# Side-chain swaps in a minibinder against FlgN

Our target was the flagellar protein FlgN: MNTKLGKILAEISAGELIDKITILEIKKVKITSKDKLIEIEKELLSLNKTMKDFISDDSKIAKFISDLKNINLKLWDIEDGKRMAEKNNDFSKKFIELARNVYKFNDERAKIKLAINNTLGSNIKEVKSYE

The starting minibinder was: SDEERREELEQEMESQLDEIDAMLDASDGGGASKEELRKAFRRFFRAWREYMKAMGLDLLEEQ

Backbone model:
């Protein structure tokens, strides 16, 4: 009778939700494949609704959201640089420096997610591998 | 623990980057051949992909 899978619900932290939203926003402007964009838009719509429903006043974390998006953009650029170096066999000192920055920005990302969770009093606080 | 896993992955990547960095500093046959450098980078890219996946950053790998 019911052949289509319904919505799957799982509780996540506010920091995790916002992190994924910022990544999807970056993908939305960076990815050009029409089929991929359809799926990105669908997921972003769903997560933005969750944010609106459960985080009604984000004014206290507006700076954290902006900083998180900026960090994720830096990580996107690093991953893009890694893809280019791998494709072109461009294994220089310049690439090494770029590669070492991945830990730095990921550590900052984790701190910002924790700050969001603490500021909002998130019910779930995912165990951080970088704390 | 997740913290131990993160530290292991980061240490592995750091060690591989240090090895590659040293290979690049070598003046000639005392350092590494072109093939050894390629092998070292292939190992590093595998570790990189594992790190990104473990940190929830594999979403950034989509083209």
């Amino acid at each position: 009778m019911n052949t289509k899978l319904g919505k799957i619900l799982a509780e996540i932290s506010a920091g995790e939700l916002i992190d994924k939203i910022t990544i999807l926003e970056i993908k939305k402007v960076k990815i050009t494949s029409k089929d991929k964009l359809i799926e990105i838009e669908k997921e972003l719509l769903s997560l933005n609704k969750t944010m609106k429903d459960f985080i009604s006043d984000d004014s206290k974390i507006a700076k954290f959201i902006s900083d998180l998006k900026n960090i994720n953009l830096k990580l996107w650029d690093i991953e893009d640089g890694k893809r280019m170096a791998e494709k072109n066999n461009d294994f220089s000192k310049k690439f090494i420096e770029l590669a070492r920055n991945v830990y730095k920005f990921n550590d900052e990302r984790a701190k910002i997610k924790l700050a969001i969770n603490n500021t909002l009093g998130s019910n779930i606080k995912e165990v951080k591998s970088y704390e | 623990s997740d913290e131990e896993r993160r530290e292991e992955l980061e240490q592995e990547m750091e060690s591989q980057l240090d090895e590659i960095d040293a290979m690049l500093d070598a003046s000639d046959g005392g350092g590494a051949s072109k093939e050894e450098l390629r092998k070292a980078f292939r190992r590093f890219f595998r570790a990189w992909r594992e790190y990104m996946k473990a940190m929830g950053l594999d979403l950034l790998e989509e083209q």

Every structure and outcome here reflects a computational prediction of the interface, and none was measured in a lab.

## L17S

We began with mutant L17S, and predicted target binding was greatly diminished. In the parent, meaning the best design so far, L17 sat on the binder's first helix against target I96, A99 and R100. Serine kept only R100, with which it also made a backbone hydrogen bond, and binder W48 lost its hydrogen bond to target E79. A small polar side chain probably left this largely nonpolar patch poorly covered. The leucine stayed.

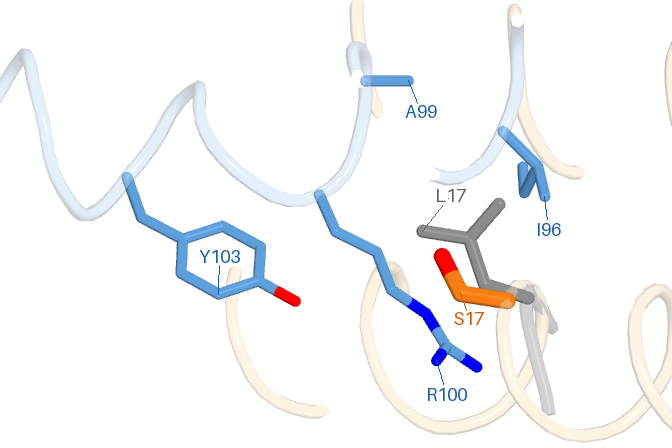
L17S beside target I96, A99, R100 and Y103, with the old side chain gray, the new one orange and target residues blue. The close-ups each come from a single predicted structure, whose polar contacts are dashed; some don't hold up in repeat predictions, and the text doesn't count them.

## L57F

With L57F included, the binder was expected to track the parent closely. Leucine, in the binder's tail loop, had touched target L75, N106 and R109. Phenylalanine gave up N106 and added I23, N72, W76 and E79, but binder L60 lost its hold on target I23 and L75. The ring may have largely taken over a neighbor's job, and the swap was not kept.

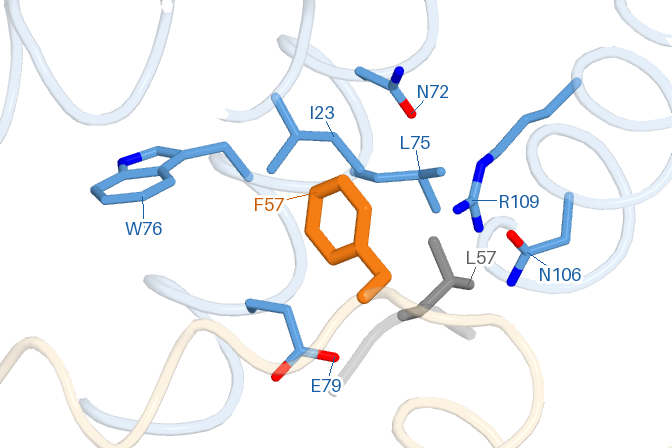
L57F among target I23, N72, L75, W76, E79, N106 and R109.

## E14Y

Predicted binding of the target deteriorated after E14Y. The glutamate, on the first helix, had formed a salt bridge with target R100. Tyrosine instead hydrogen-bonded to that residue's backbone and leaned on target Y103. The cost could have come from the lost charge or the added bulk, which this mutant alone could not separate. The parent stood.

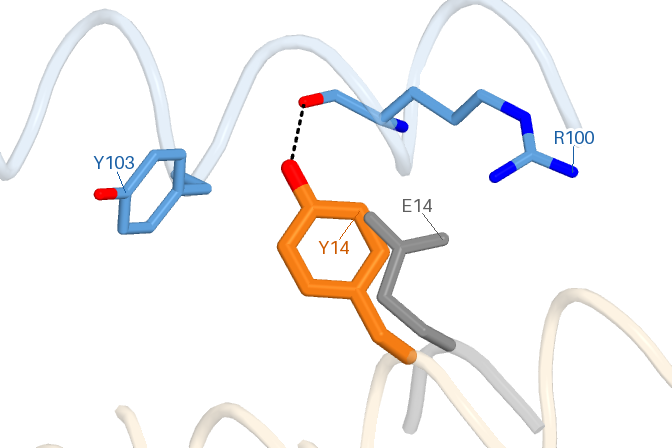
E14Y next to target R100 and Y103.

## E62V

In mutant E62V, computed target binding was preserved. This tail glutamate had only grazed target I31 and W76, whereas valine settled against W76. A nonpolar side chain on an aromatic ring is reasonable chemistry, but the contact brought no clear benefit, so E62 remained.

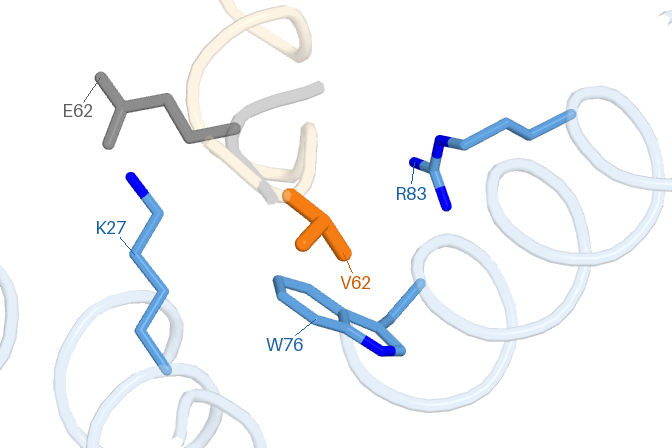
E62V with target K27, W76 and R83.

## R6H

Carrying R6H, the binder was predicted to stay about level with the parent. Arginine, early in the first helix, had made a salt bridge with target D107, and the shorter, mostly neutral histidine found no lasting partner. That bridge apparently contributed little. The parent was unchanged.

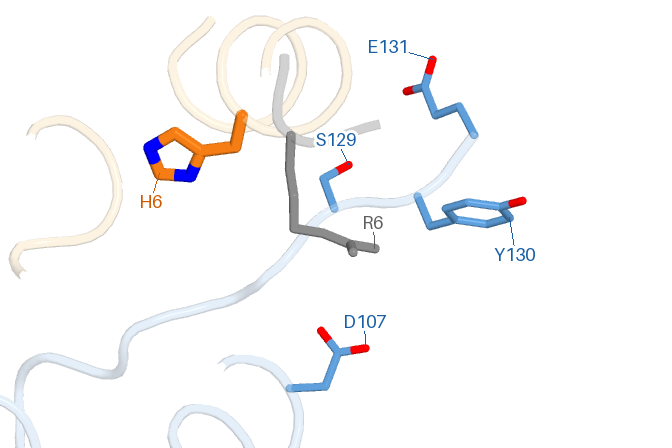
R6H shown with target D107, S129, Y130 and E131.

## Y51I

After Y51I, modelled binding of the target weakened. From the binder's second helix, tyrosine had rested on target Y103 and hydrogen-bonded to N106. Isoleucine made no steady contact with FlgN. Other contacts shifted too: binder R5 gained target Y130, for example, while binder L17 lost target I96. Isoleucine probably lacked the reach or the polar group this site called for, and it was set aside.

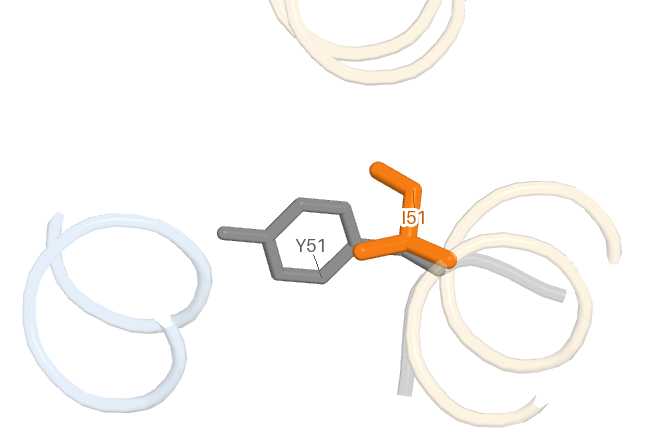
Y51I, with the old binder laid onto the new pose.

## E14A

Next came mutant E14A, with predicted target binding maintained. Alanine gave up the salt bridge to target R100 and simply touched target Y103. Now recall E14Y: both swaps removed the charge, yet only tyrosine fared worse. This suggested that the bridge was dispensable and that accommodating the large ring had been the trouble. The parent kept E14.

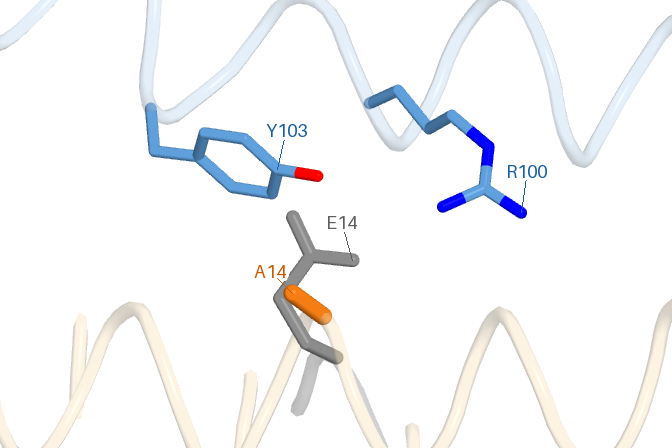
E14A near target R100 and Y103.

## Y51W

With Y51W in place, the binder was expected to perform much like the parent. Tryptophan lost tyrosine's hydrogen bond to target N106 but lay against V102, Y103 and N106. Unlike isoleucine, it still reached this stretch of FlgN, and its broader packing may have made up for the missing bond. It was not carried forward.

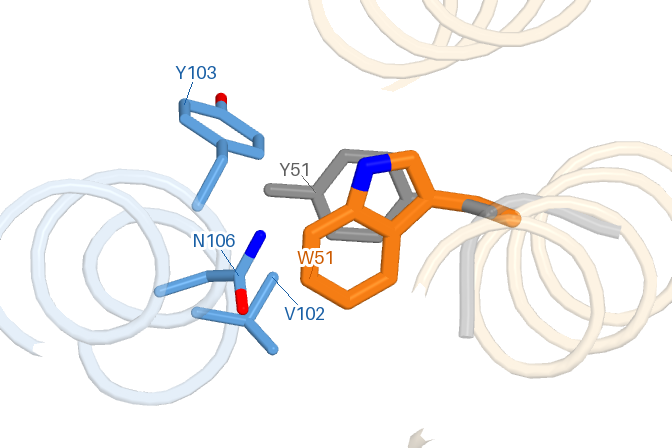
Y51W alongside target V102, Y103 and N106.

## E61Q

Predicted binding of the target improved after E61Q. In the parent, this tail glutamate had sat close to target E79, putting negative charges side by side. Glutamine, nearly the same size but neutral, rested against E79. The likely explanation was relief of repulsion with no loss of reach. This mutant became the parent, and the following swaps were made on top of E61Q.

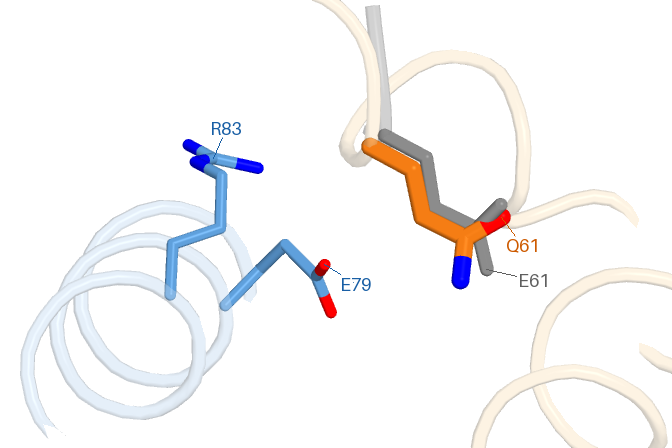
E61Q beside target E79 and R83.

## L24F

For mutant L24F, computed target binding was diminished. Leucine on the first helix had touched target S92 and K93, and phenylalanine touched the same pair, so the local contacts did not explain the result. Elsewhere, packing was lost between binder D21 and target K93, binder F44 and target F95, and binder Y51 and target N106. Perhaps the ring nudged the helices out of position. L24 stayed.

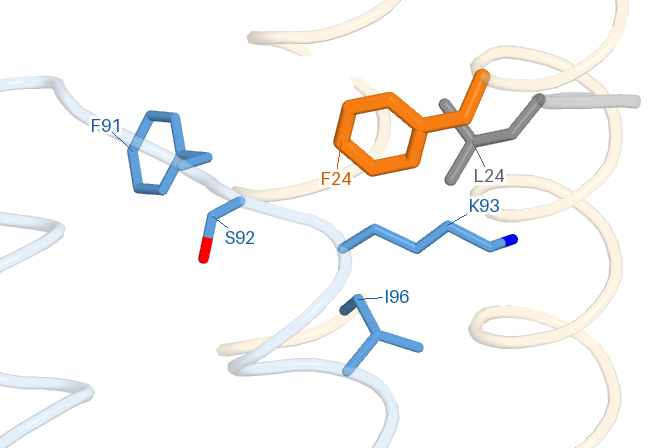
L24F with target F91, S92, K93 and I96.

## L60M

As long as it carried L60M, the binder was expected to underperform the parent. This tail leucine had nestled among target I23, L75 and W76, while methionine held only W76. Both side chains are hydrophobic, so shape was the likelier issue, with branched leucine filling the patch better than a flexible, unbranched chain. The swap was dropped.

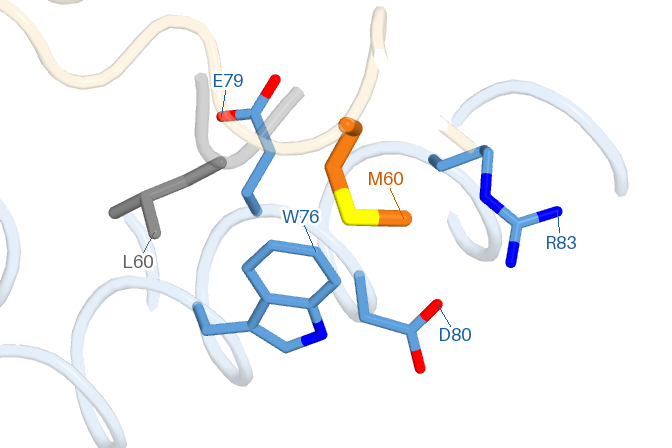
L60M near target W76, E79, D80 and R83, with the old binder laid onto the new pose.

## Y51Q

Modelled binding of the target strengthened after Y51Q. Like tyrosine, glutamine lay against target Y103 and N106 and hydrogen-bonded to N106. It also made hydrogen bonds to target D107 and the backbone of Y103. Nearby, binder D58 gained a backbone hydrogen bond to target R109, although binder W48 lost its bond to target E79.

An amide can both donate and accept hydrogen bonds, which plausibly suited this polar stretch. Across the series, isoleucine lost contact, the aromatics maintained it, and glutamine maintained it with richer hydrogen bonding. Y51Q joined E61Q in the parent.

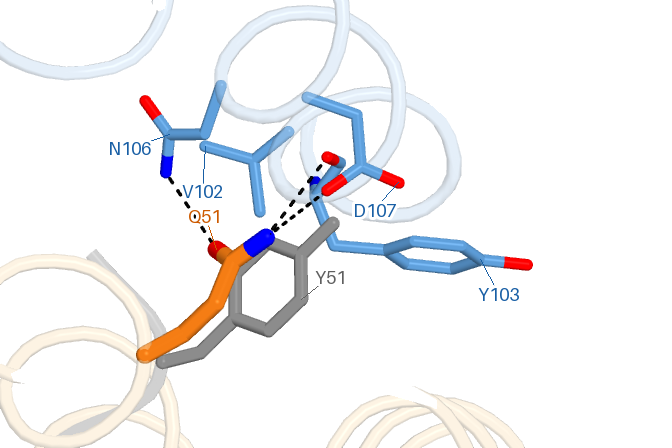
Y51Q with target V102, Y103, N106 and D107, the old binder overlaid on the new pose.

## W48I

In mutant W48I, predicted target binding was reduced. Tryptophan on the second helix had spanned target I78, E79, K82 and V102. Isoleucine touched only V102 and Y103, and binder Q51 lost its hydrogen bond to target D107. Being hydrophobic was apparently not enough without the breadth of the indole ring. The parent retained W48.

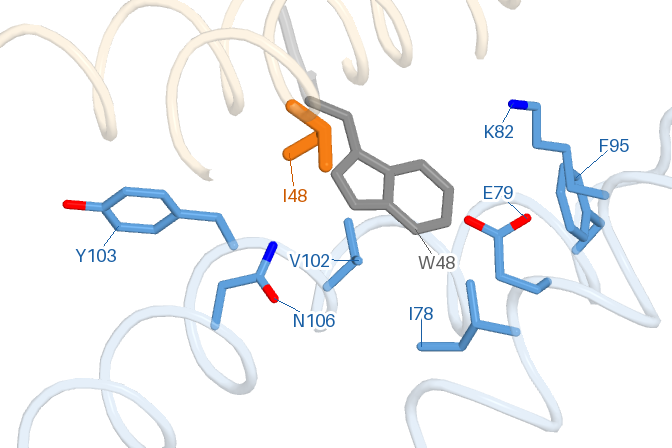
W48I among target I78, E79, K82, F95, V102, Y103 and N106.

## D21H

With D21H included, the binder was predicted to fall behind the parent. Aspartate on the first helix had formed salt bridges with both target K93 and R100, whereas histidine merely leaned on K93. Binder Q51 also lost contacts with target N106 and D107. A mostly neutral ring was probably a poor substitute for an acid between basic residues, and D21 stayed.

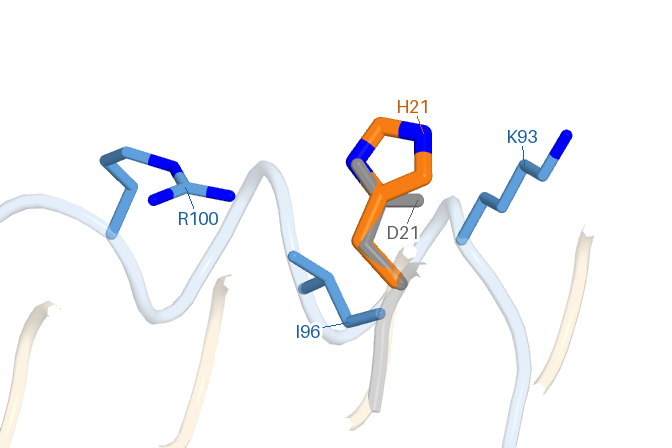
D21H next to target K93, I96 and R100.

## W48V

Computed binding of the target deteriorated after W48V. Of tryptophan's partners on FlgN, valine kept V102 and let go of I78, E79 and K82. As with isoleucine, binder F45 also lost target E86. Both smaller side chains thus pointed to the same inference, that this position needed enough size to span the site. The parent stood.

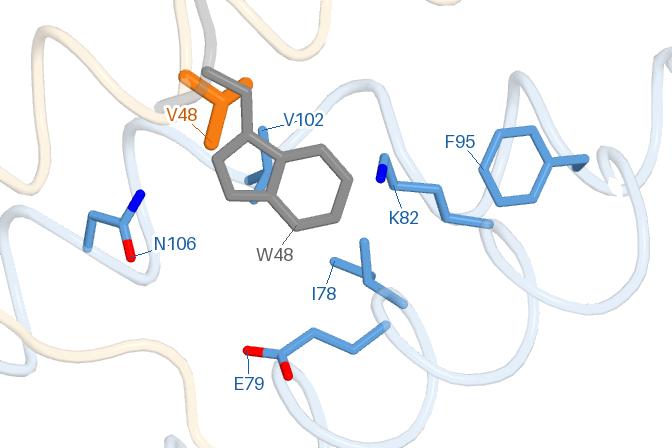
W48V among target I78, E79, K82, F95, V102 and N106.

## M13Y

Mutant M13Y showed diminished target binding in the prediction. Methionine on the first helix had touched only target Y103. Tyrosine kept that contact, added A99 and V102, and hydrogen-bonded to the backbone of A99. Next door, however, binder E14 lost its packing and hydrogen bond with target Y103. The ring may have crowded that area, though the contacts left the cause unclear. The swap was not kept.

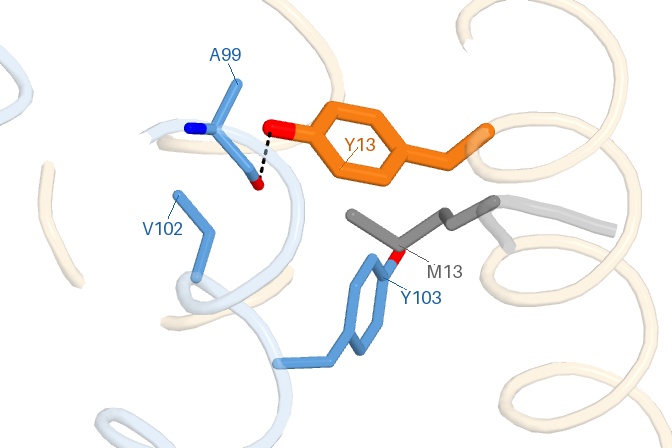
M13Y beside target A99, V102 and Y103.

## Y51Q/E61Q

The best design overall carried Y51Q/E61Q and was predicted to bind far better than the starting minibinder.

Its sequence was: SDEERREELEQEMESQLDEIDAMLDASDGGGASKEELRKAFRRFFRAWREQMKAMGLDLLQEQ

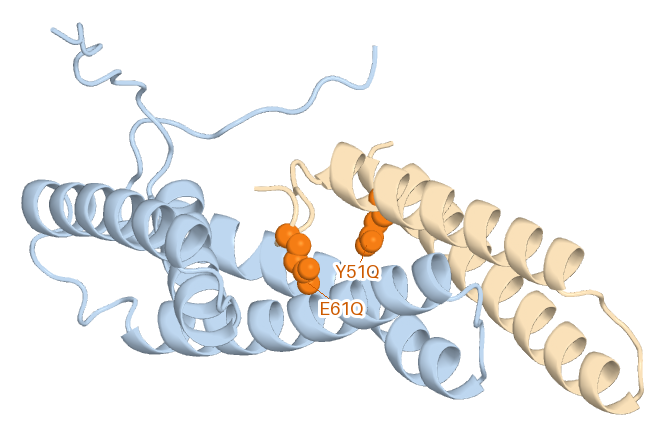
The whole final complex, with the target pale blue, the binder pale orange and the Y51Q/E61Q side chains as orange spheres.

So what did FlgN want from a binder? The predictions favored well-fitted nonpolar side chains: leucine at binder position 17 against target A99 and R100, tryptophan at 48 stretching from target I78 to V102, and leucine at 60 on target I23, L75 and W76. Binder F41 and F45 covered target F91 and F95, but were never varied.

Around that packing, the predictions favored an acid at binder position 21 facing target K93 and R100, a hydrogen-bonding glutamine at 51 facing target Y103, N106 and D107, and a neutral glutamine at 61 beside target E79. Salt bridges did not all count equally, since those of binder R6 and E14 could each be lost with little predicted change.

What the predictions argued against, on the binder, was shrinking L17 or W48, trading L60 for methionine, putting isoleucine at 51 or histidine at 21, and leaving an acid at 61. They also disfavored the aromatic rings tried at 13, 14 and 24, even where a ring made new contacts of its own.